Mutating a nanobody against a nucleoside phosphorylase domain

The surface covered by our binder combines a helix face, neighboring loops and a short piece of strand, and it mixes nonpolar side chains with positive charges. It belongs to a nucleoside phosphorylase domain-containing protein from Thermosulfurimonas. The binder is a nanobody. All structures and binding outcomes here are computer predictions, and none is measured.

Target sequence: MLLENLVAAGVREVWVWGWCGSLREELSPGTILVPEKALSAEGTSAYYLPGTRALFPEPELVALWKKLLSRVPVRSFSGTVVSTDAPYREDESFRRRFRKQALAVDMECSALFAAAQKLGIKLAAALLVTDRLSPEGHETLPPSVRRKIFETLLPAFRRIMQEGPGPETARAPKTT

Starting nanobody: EVQLVESGGGLVQAGGSLRLSCVASGITSDDRSMAWYRQPPGNERDWVATIWPEVTNYADSVKGRFTVSRDNAKNTLYLQMNSLEPEDTATYYCWDIDNGIWGQGTLVTVSS

The two are predicted to dock like this:
Amino acid sequence: MLLENLVAAGVREVWVWGWCGSLREELSPGTILVPEKALSAEGTSAYYLPGTRALFPEPELVALWKKLLSRVPVRSFSGTVVSTDAPYREDESFRRRFRKQALAVDMECSALFAAAQKLGIKLAAALLVTDRLSPEGHETLPPSVRRKIFETLLPAFRRIMQEGPGPETARAPKTT
Amino acid sequence: EVQLVESGGGLVQAGGSLRLSCVASGITSDDRSMAWYRQPPGNERDWVATIWPEVTNYADSVKGRFTVSRDNAKNTLYLQMNSLEPEDTATYYCWDIDNGIWGQGTLVTVSS
Repeated sequence: MLLENLVAAGVREVWVWGWCGSLREELSPGTILVPEKALSAEGTSAYYLPGTRALFPEPELVALWKKLLSRVPVRSFSGTVVSTDAPYREDESFRRRFRKQALAVDMECSALFAAAQKLGIKLAAALLVTDRLSPEGHETLPPSVRRKIFETLLPAFRRIMQEGPGPETARAPKTT
Repeated sequence: EVQLVESGGGLVQAGGSLRLSCVASGITSDDRSMAWYRQPPGNERDWVATIWPEVTNYADSVKGRFTVSRDNAKNTLYLQMNSLEPEDTATYYCWDIDNGIWGQGTLVTVSS
């Protein structure tokens, strides 16, 4: 497992960037979701934490993700995701089952949170909403737009990691 | 050298509409990522909306009332503001995300 190799290399904190599908109309493509909780609908989390169906990221890293995202030109939410290994996660039956419990669906967060907890790694994720099913059809983000959004976030991440909050892109131009 | 100039601000009554423009000089790319921000009097800057290639996102406070669009032939970003409320009073700034450049701002005042 990748995380097990990182522990052997001495890594203590992991910031995960990933993709998700929206289960809610208010969670449009291009929005970034910070999971506070992941519901397991996949098998890997049980390998690390048997009998556990709700998995949690490191709260301190969740707070840092939220602080970072408040300073860039993106819309963000936080809340619950459901993680599945099923190829038809956007099935209407699946969506109806989980839309009251989760904002979005992904394939990795519950397993990553379980593995990180077992291995003693601090881990949190941010997920780009890449698709949503609506009455008007299926909205998806092109891969080029996904890359562009990620690239916009990288300088802000580096500044926070090195010095804490740097100059915010949201600040008004100085009048000097 | 890229410069951004906002215009279209002014005084408007609540319930009214305004269209802001942000004209860019020296820009040739059609797929630029641009944003609108606003700074209410005495407050910090707030994100309003972002236009990515093919996708636009809005802050909850303006969703359904404001629309971002662009005209690449004119190098112009627009913000159409409808159903204005006194809480929309602010200096509005455009932001070129790709180049890291701000405009100088245009004041919008919404009276009751």

Numbering runs sequentially along each chain, without an antibody scheme. At the start, the nanobody's framework residues Y37 and W47 lie against the target's loop residue P73, and its D60 pairs with the target's R75. Its CDR loops reach the helix carrying K148, I149 and T152. Mutations are always in the binder, and each trial is compared with the reference, the best design so far.

Trial 1 combines R32N in CDR1 with W52L in CDR2. R32 has no stable partner, while W52 rests on the target's I149 and T152. Once both mutations are made, the binder is predicted to grip more loosely than the reference. L52 keeps only I149, and the binder shifts, trading its hydrogen bonds to the target's K148 and P29 for others to T152 and R71. Leucine may be too small for this helix face, though R32N could contribute.

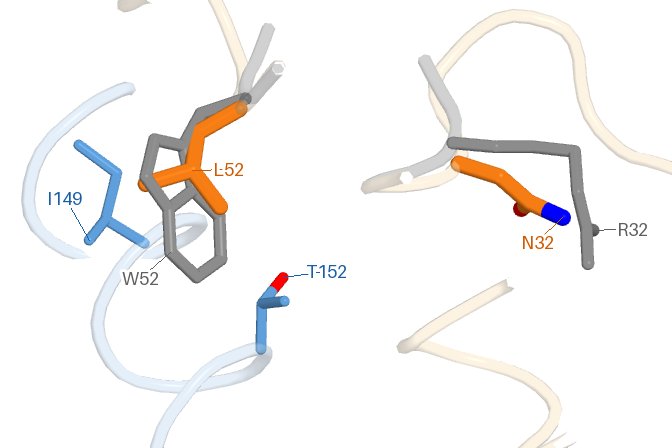
W52L and R32N near target I149 and T152, with the old binder overlaid on the new pose, old side chains gray, new ones orange and target residues blue. Dashes in these pictures mark polar contacts in a single prediction; the description keeps to bonds found in a majority of the models.

Trial 2 is N57K in CDR2, where the asparagine hydrogen-bonds to the backbone of the target's P29 and touches G30. With lysine, predicted binding drops sharply. The model cannot place the binder reliably. A positive charge is plausibly unwelcome so near the target's R75.

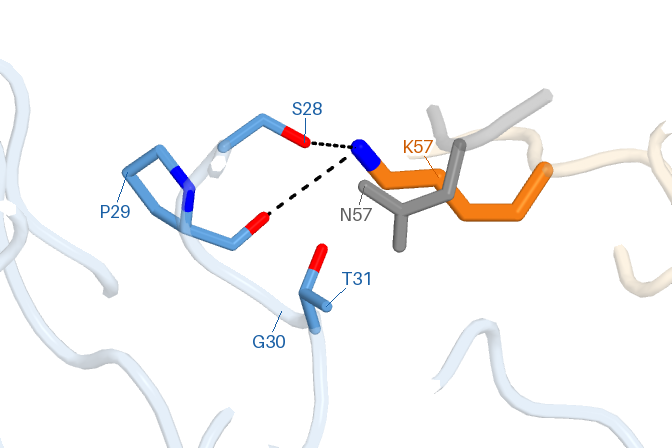
N57K with target S28, P29, G30 and T31.

Trial 3 changes the same asparagine, the partner of target P29 and G30, by N57Q. This variant has higher predicted affinity and becomes the reference. Q57 hydrogen-bonds to the backbone of G30 and lies against R75, although binder V55 loses its packing on target L141. Glutamine keeps the neutral amide and adds a methylene, which probably lets it span the two target segments.

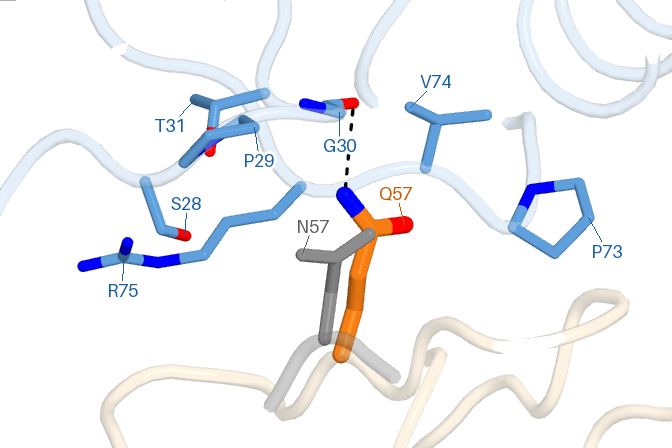
N57Q with target P29, G30 and R75.

Trial 4 is E54R, at a CDR2 glutamate that only grazes the target's P142. Grafting it onto the reference leaves the modelled grip essentially unchanged, and it is not kept. R54 finds no lasting partner. Tolerance of a charge reversal suggests that this side chain faces mostly solvent.

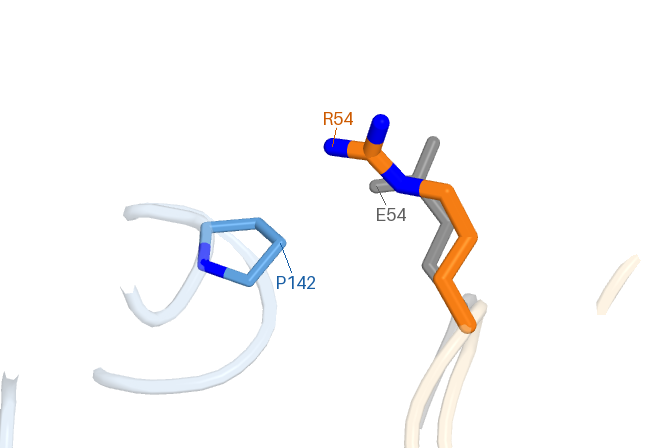
E54R with target P142.

Trial 5 pairs I97V and I101V in CDR3. I97 sits against the target's P73 and T152, whereas I101 has no regular contact. Once both are made, the binder is expected to hold about as tightly as the reference, which stays. V97 retains both partners and V101 gains none, so a shorter branched side chain seems sufficient at 97.

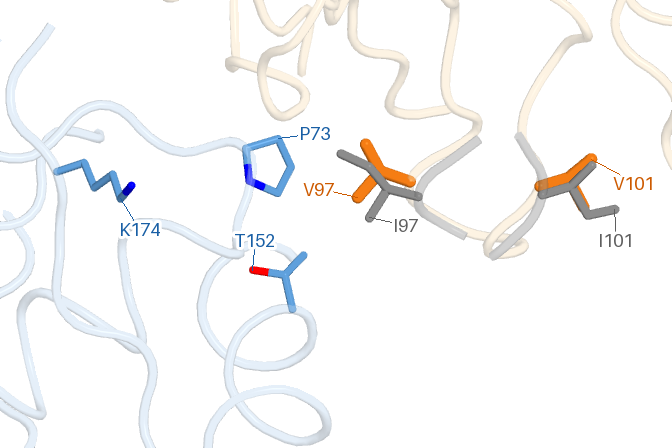
I97V and I101V with target P73, T152 and K174.

Trial 6 brings together S33A, W52Q and G100K. S33 in CDR1 brushes the target's K148, and G100 in CDR3 has no steady partner. W52, in the present reference, lies among target V74, V145, K148, I149 and T152. Binding falls steeply, according to the model, and no trustworthy pose emerges. Replacing a broad aromatic ring with a polar amide is a likely cause, but the added lysine may also suit this positive surface poorly.

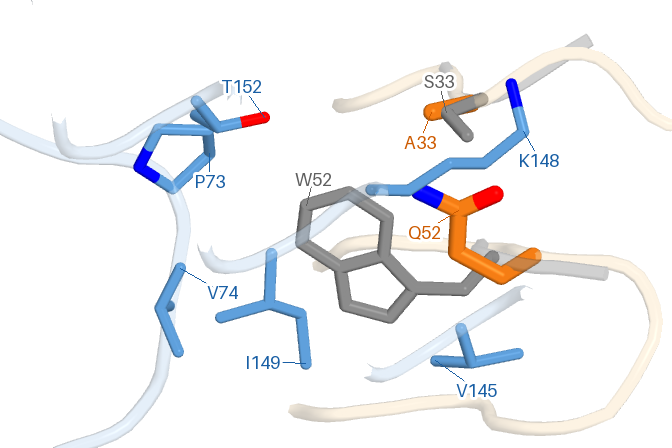
W52Q and S33A, overlaid on the earlier design's pose, with target V74, K148, I149 and T152.

Trial 7 is D31T in CDR1, where the aspartate makes only marginal contact with the target's K148. The variant's predicted affinity is similar to that of the reference, so D31 stays. T31 hydrogen-bonds to K148 through its own backbone, as D31 does in the starting design. Such a bond needs no particular side chain, which may explain the tolerance.

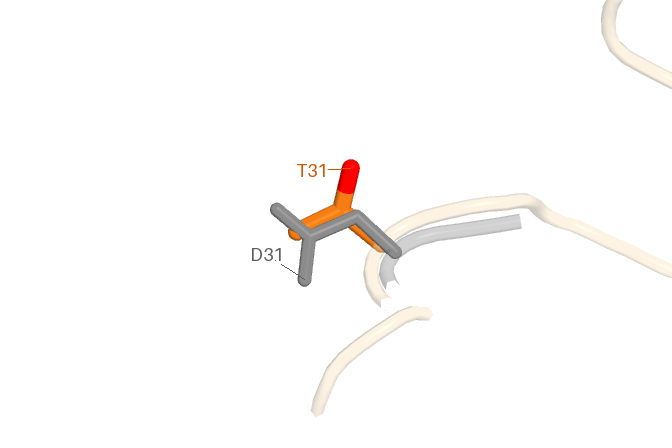
D31T, with no target residue near enough to be drawn.

Trial 8 combines Q57Y, Y58W and I101V. Q57 links the target's G30 and R75, its CDR2 neighbor Y58 skims R75, and I101 makes no consistent contact. Grafting these onto the reference greatly loosens the predicted grip. No reliable pose remains. Since I101V is tolerated in trial 5, suspicion falls on the two larger aromatics, which remove the amide and may crowd the target's loop.

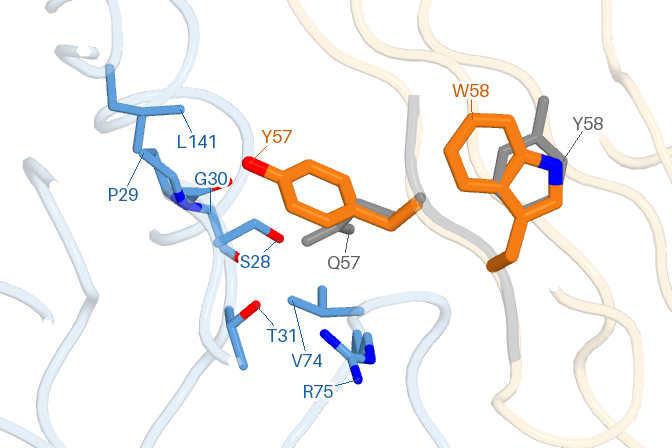
Q57Y and Y58W, overlaid on the earlier design's pose, with target G30, V74 and R75.

Trial 9 makes W52F and Q57V. The tryptophan covers the target's V74 and the helix around I149, and the glutamine bonds to the G30 backbone beside R75. Once both are made, the binder is predicted to grip far more loosely. Its placement becomes uncertain. Phenylalanine offers less surface and valine's side chain cannot hydrogen-bond, but we cannot separate the two effects.

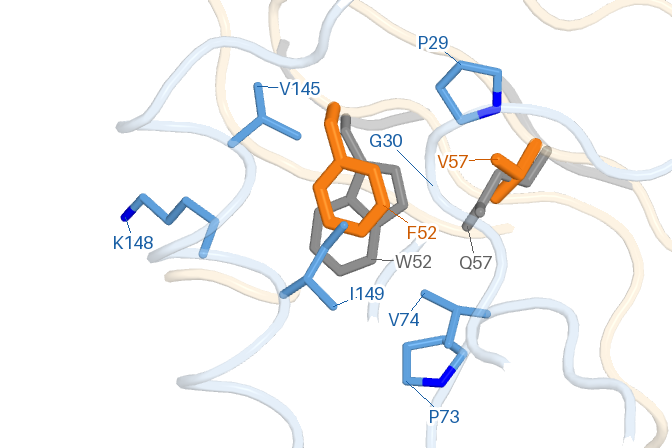
W52F and Q57V with target G30, V74, K148 and I149.

Trial 10 is T50I in CDR2, where the threonine hydrogen-bonds to the backbone of the target's P73. With isoleucine, computed binding drops a long way. The model finds no dependable arrangement. Isoleucine keeps the branching but puts an ethyl group in place of the hydroxyl, so both lost bonding and added bulk are plausible causes.

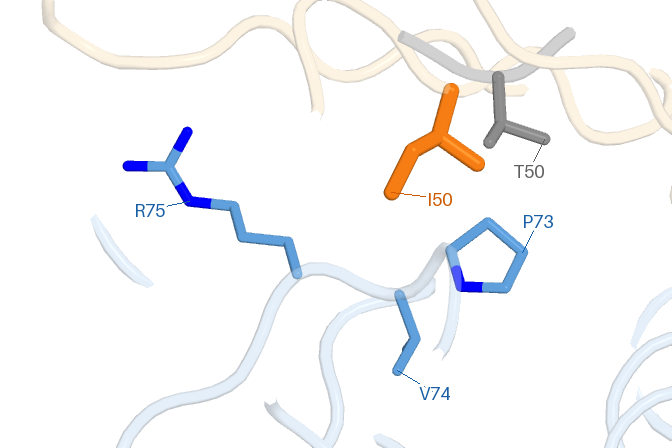
T50I with target P73, V74 and R75.

Trial 11 is I101Y, at a CDR3 position without a stable target partner. Predicted affinity is similar for variant and reference, and I101 is retained. Y101 also stays unengaged, while binder E54 settles against target P142. With valine and tyrosine both tolerated, position 101 appears to lie outside the working interface.

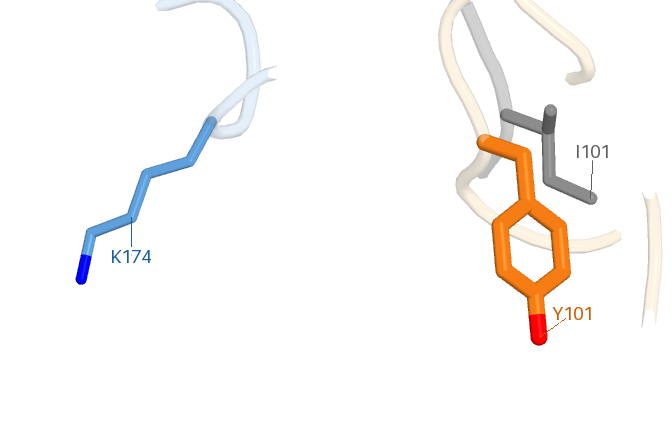
I101Y with target K174.

Trial 12 combines S33A, E54S and G100D. S33 and E54 lightly touch the target's K148 and P142, respectively, and G100 has no settled contact. Grafting the set onto the reference improves the predicted grip, and all three are carried forward. A33 grazes K148 and T152, S54 grazes P142 and V145, and D100 has no steady partner in this model. Binder W52 and P53 leave target V145, while W52 gains L153 and binder W95 meets P73. Better seating or a more favorable charge could be responsible, but no single mutation can take the credit.

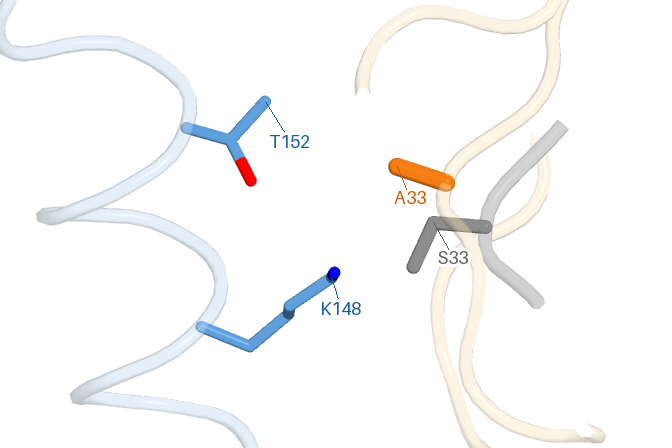
S33A with target K148 and T152.

Trial 13 is T50N, replacing the threonine that bonds to the target's P73 backbone. Once it is made, the binder is expected to grip much more loosely than the reference. Yet N50 keeps the hydrogen bond and also packs against P73, so the contacts do not explain the loss. Taken with T50I, this suggests that the site needs threonine's compact shape as well as a polar group.

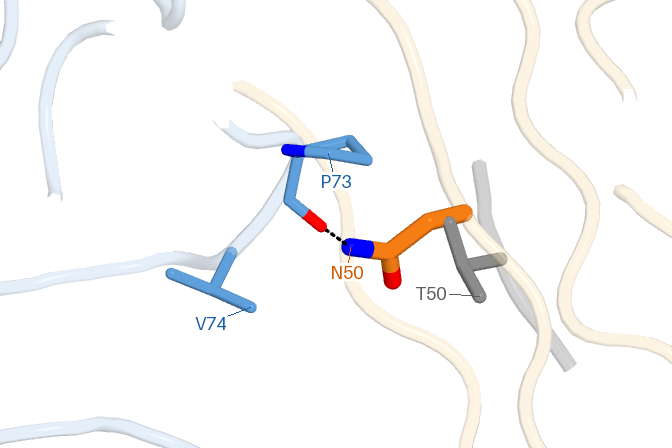
T50N with target P73 and V74.

Trial 14 pairs S54E, which restores the starting residue, with W95Y in CDR3. S54 just reaches the target's P142 and V145, and W95 lies on P73. Binding rises in the model, and this design becomes the reference. E54 and Y95 keep the same partners as their predecessors, so their contacts offer no clear explanation. Tyrosine may fit the proline better, or the extra negative charge may help. In this design, binder D100 also forms a salt bridge with target R159.

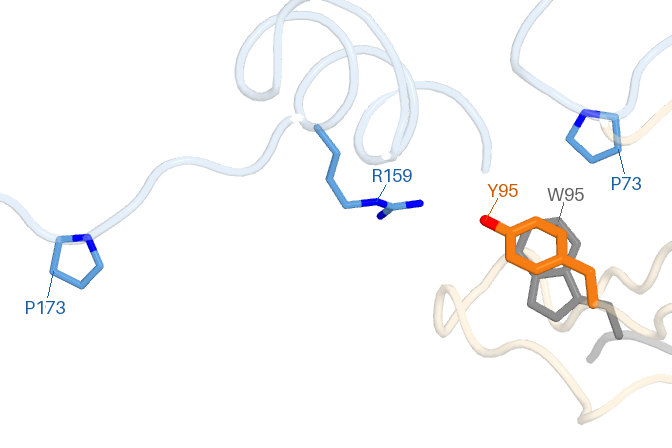
W95Y with target P73, R159 and P173.

Trial 15 makes D31M, V55S and Y58H. The backbones of D31 and Y58 hydrogen-bond to the target's K148 and R75, respectively, and V55 in CDR2 brushes P29, L141 and V145. The variant's predicted affinity is far lower than that of the reference. M31 keeps its bond, but H58 merely grazes R75 and S55 only grazes V145. The binder shifts, and its W52 slides from target T152 and L153 toward V145. The CDR2 mutations may unseat that loop, though none of the three is tested alone.

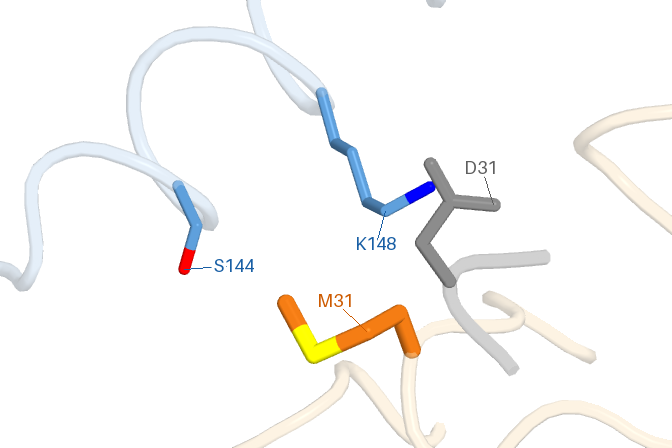
D31M with target S144 and K148.

Trial 16 combines W52L, Q57N and Y95W. W52 rests on the target's I149, T152 and L153, Q57 joins G30 and R75, and Y95 lies on P73. Grafting these onto the reference loosens the modelled grip severely. L52 hardly reaches I149 and T152, N57 bonds to the R75 backbone instead of G30, and W95 stays on P73. The binder also loses the bonds from its D31 and Y58, and the salt bridge from its D100. Each mutation appears on the weaker side of an earlier comparison, so all may contribute.

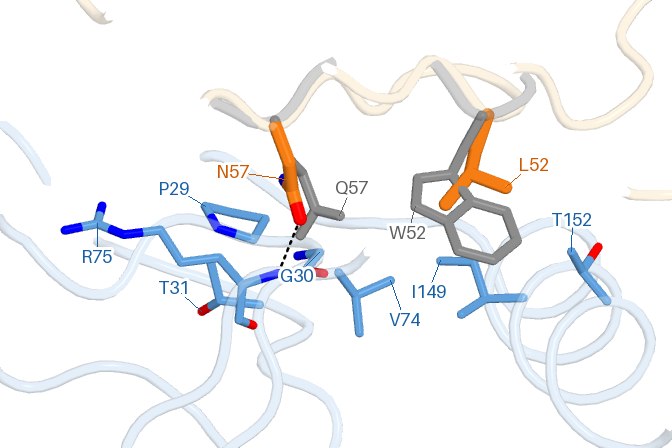
W52L and Q57N with target G30, R75, I149 and T152.

The best design overall is that of trial 14, carrying S33A, N57Q, W95Y and G100D. It is predicted to bind far better than the start, with a confidently modelled interface.

Final nanobody: EVQLVESGGGLVQAGGSLRLSCVASGITSDDRAMAWYRQPPGNERDWVATIWPEVTQYADSVKGRFTVSRDNAKNTLYLQMNSLEPEDTATYYCYDIDNDIWGQGTLVTVSS

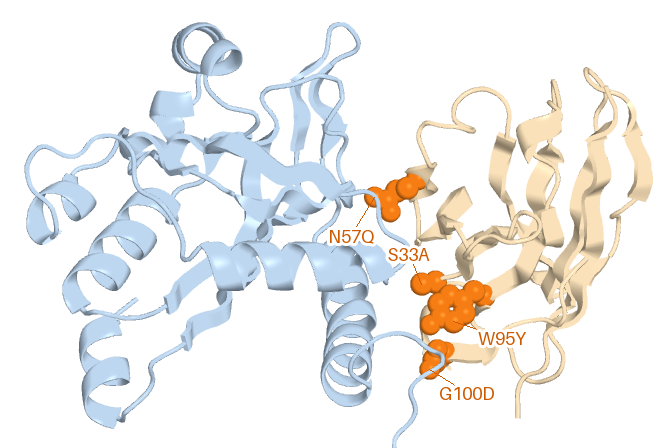
The whole final complex, with the target pale blue, the binder pale orange and side chains that differ from the start as orange spheres.

What does this target want? On its helix, the predictions favor a broad aromatic side chain, binder W52, over I149, T152 and L153. Every replacement of that tryptophan fares worse, although always alongside other mutations. Around target P73, they favor the compact hydroxyl-bearing T50, surrounded by the binder's Y37, W47, Y95 and a branched nonpolar residue at 97. Between target G30 and R75, they favor the long neutral amide of Q57, the one gain isolated by a single mutation.

The favored design also sets binder D60, D98 and D100 against target R75, K148 and R159, though no trial isolates these salt bridges. Binder positions 31, 54 and 101 appear more permissive. The predictions argue against shrinking W52, enlarging T50, putting lysine at 57, or changing several target-facing CDR2 residues together.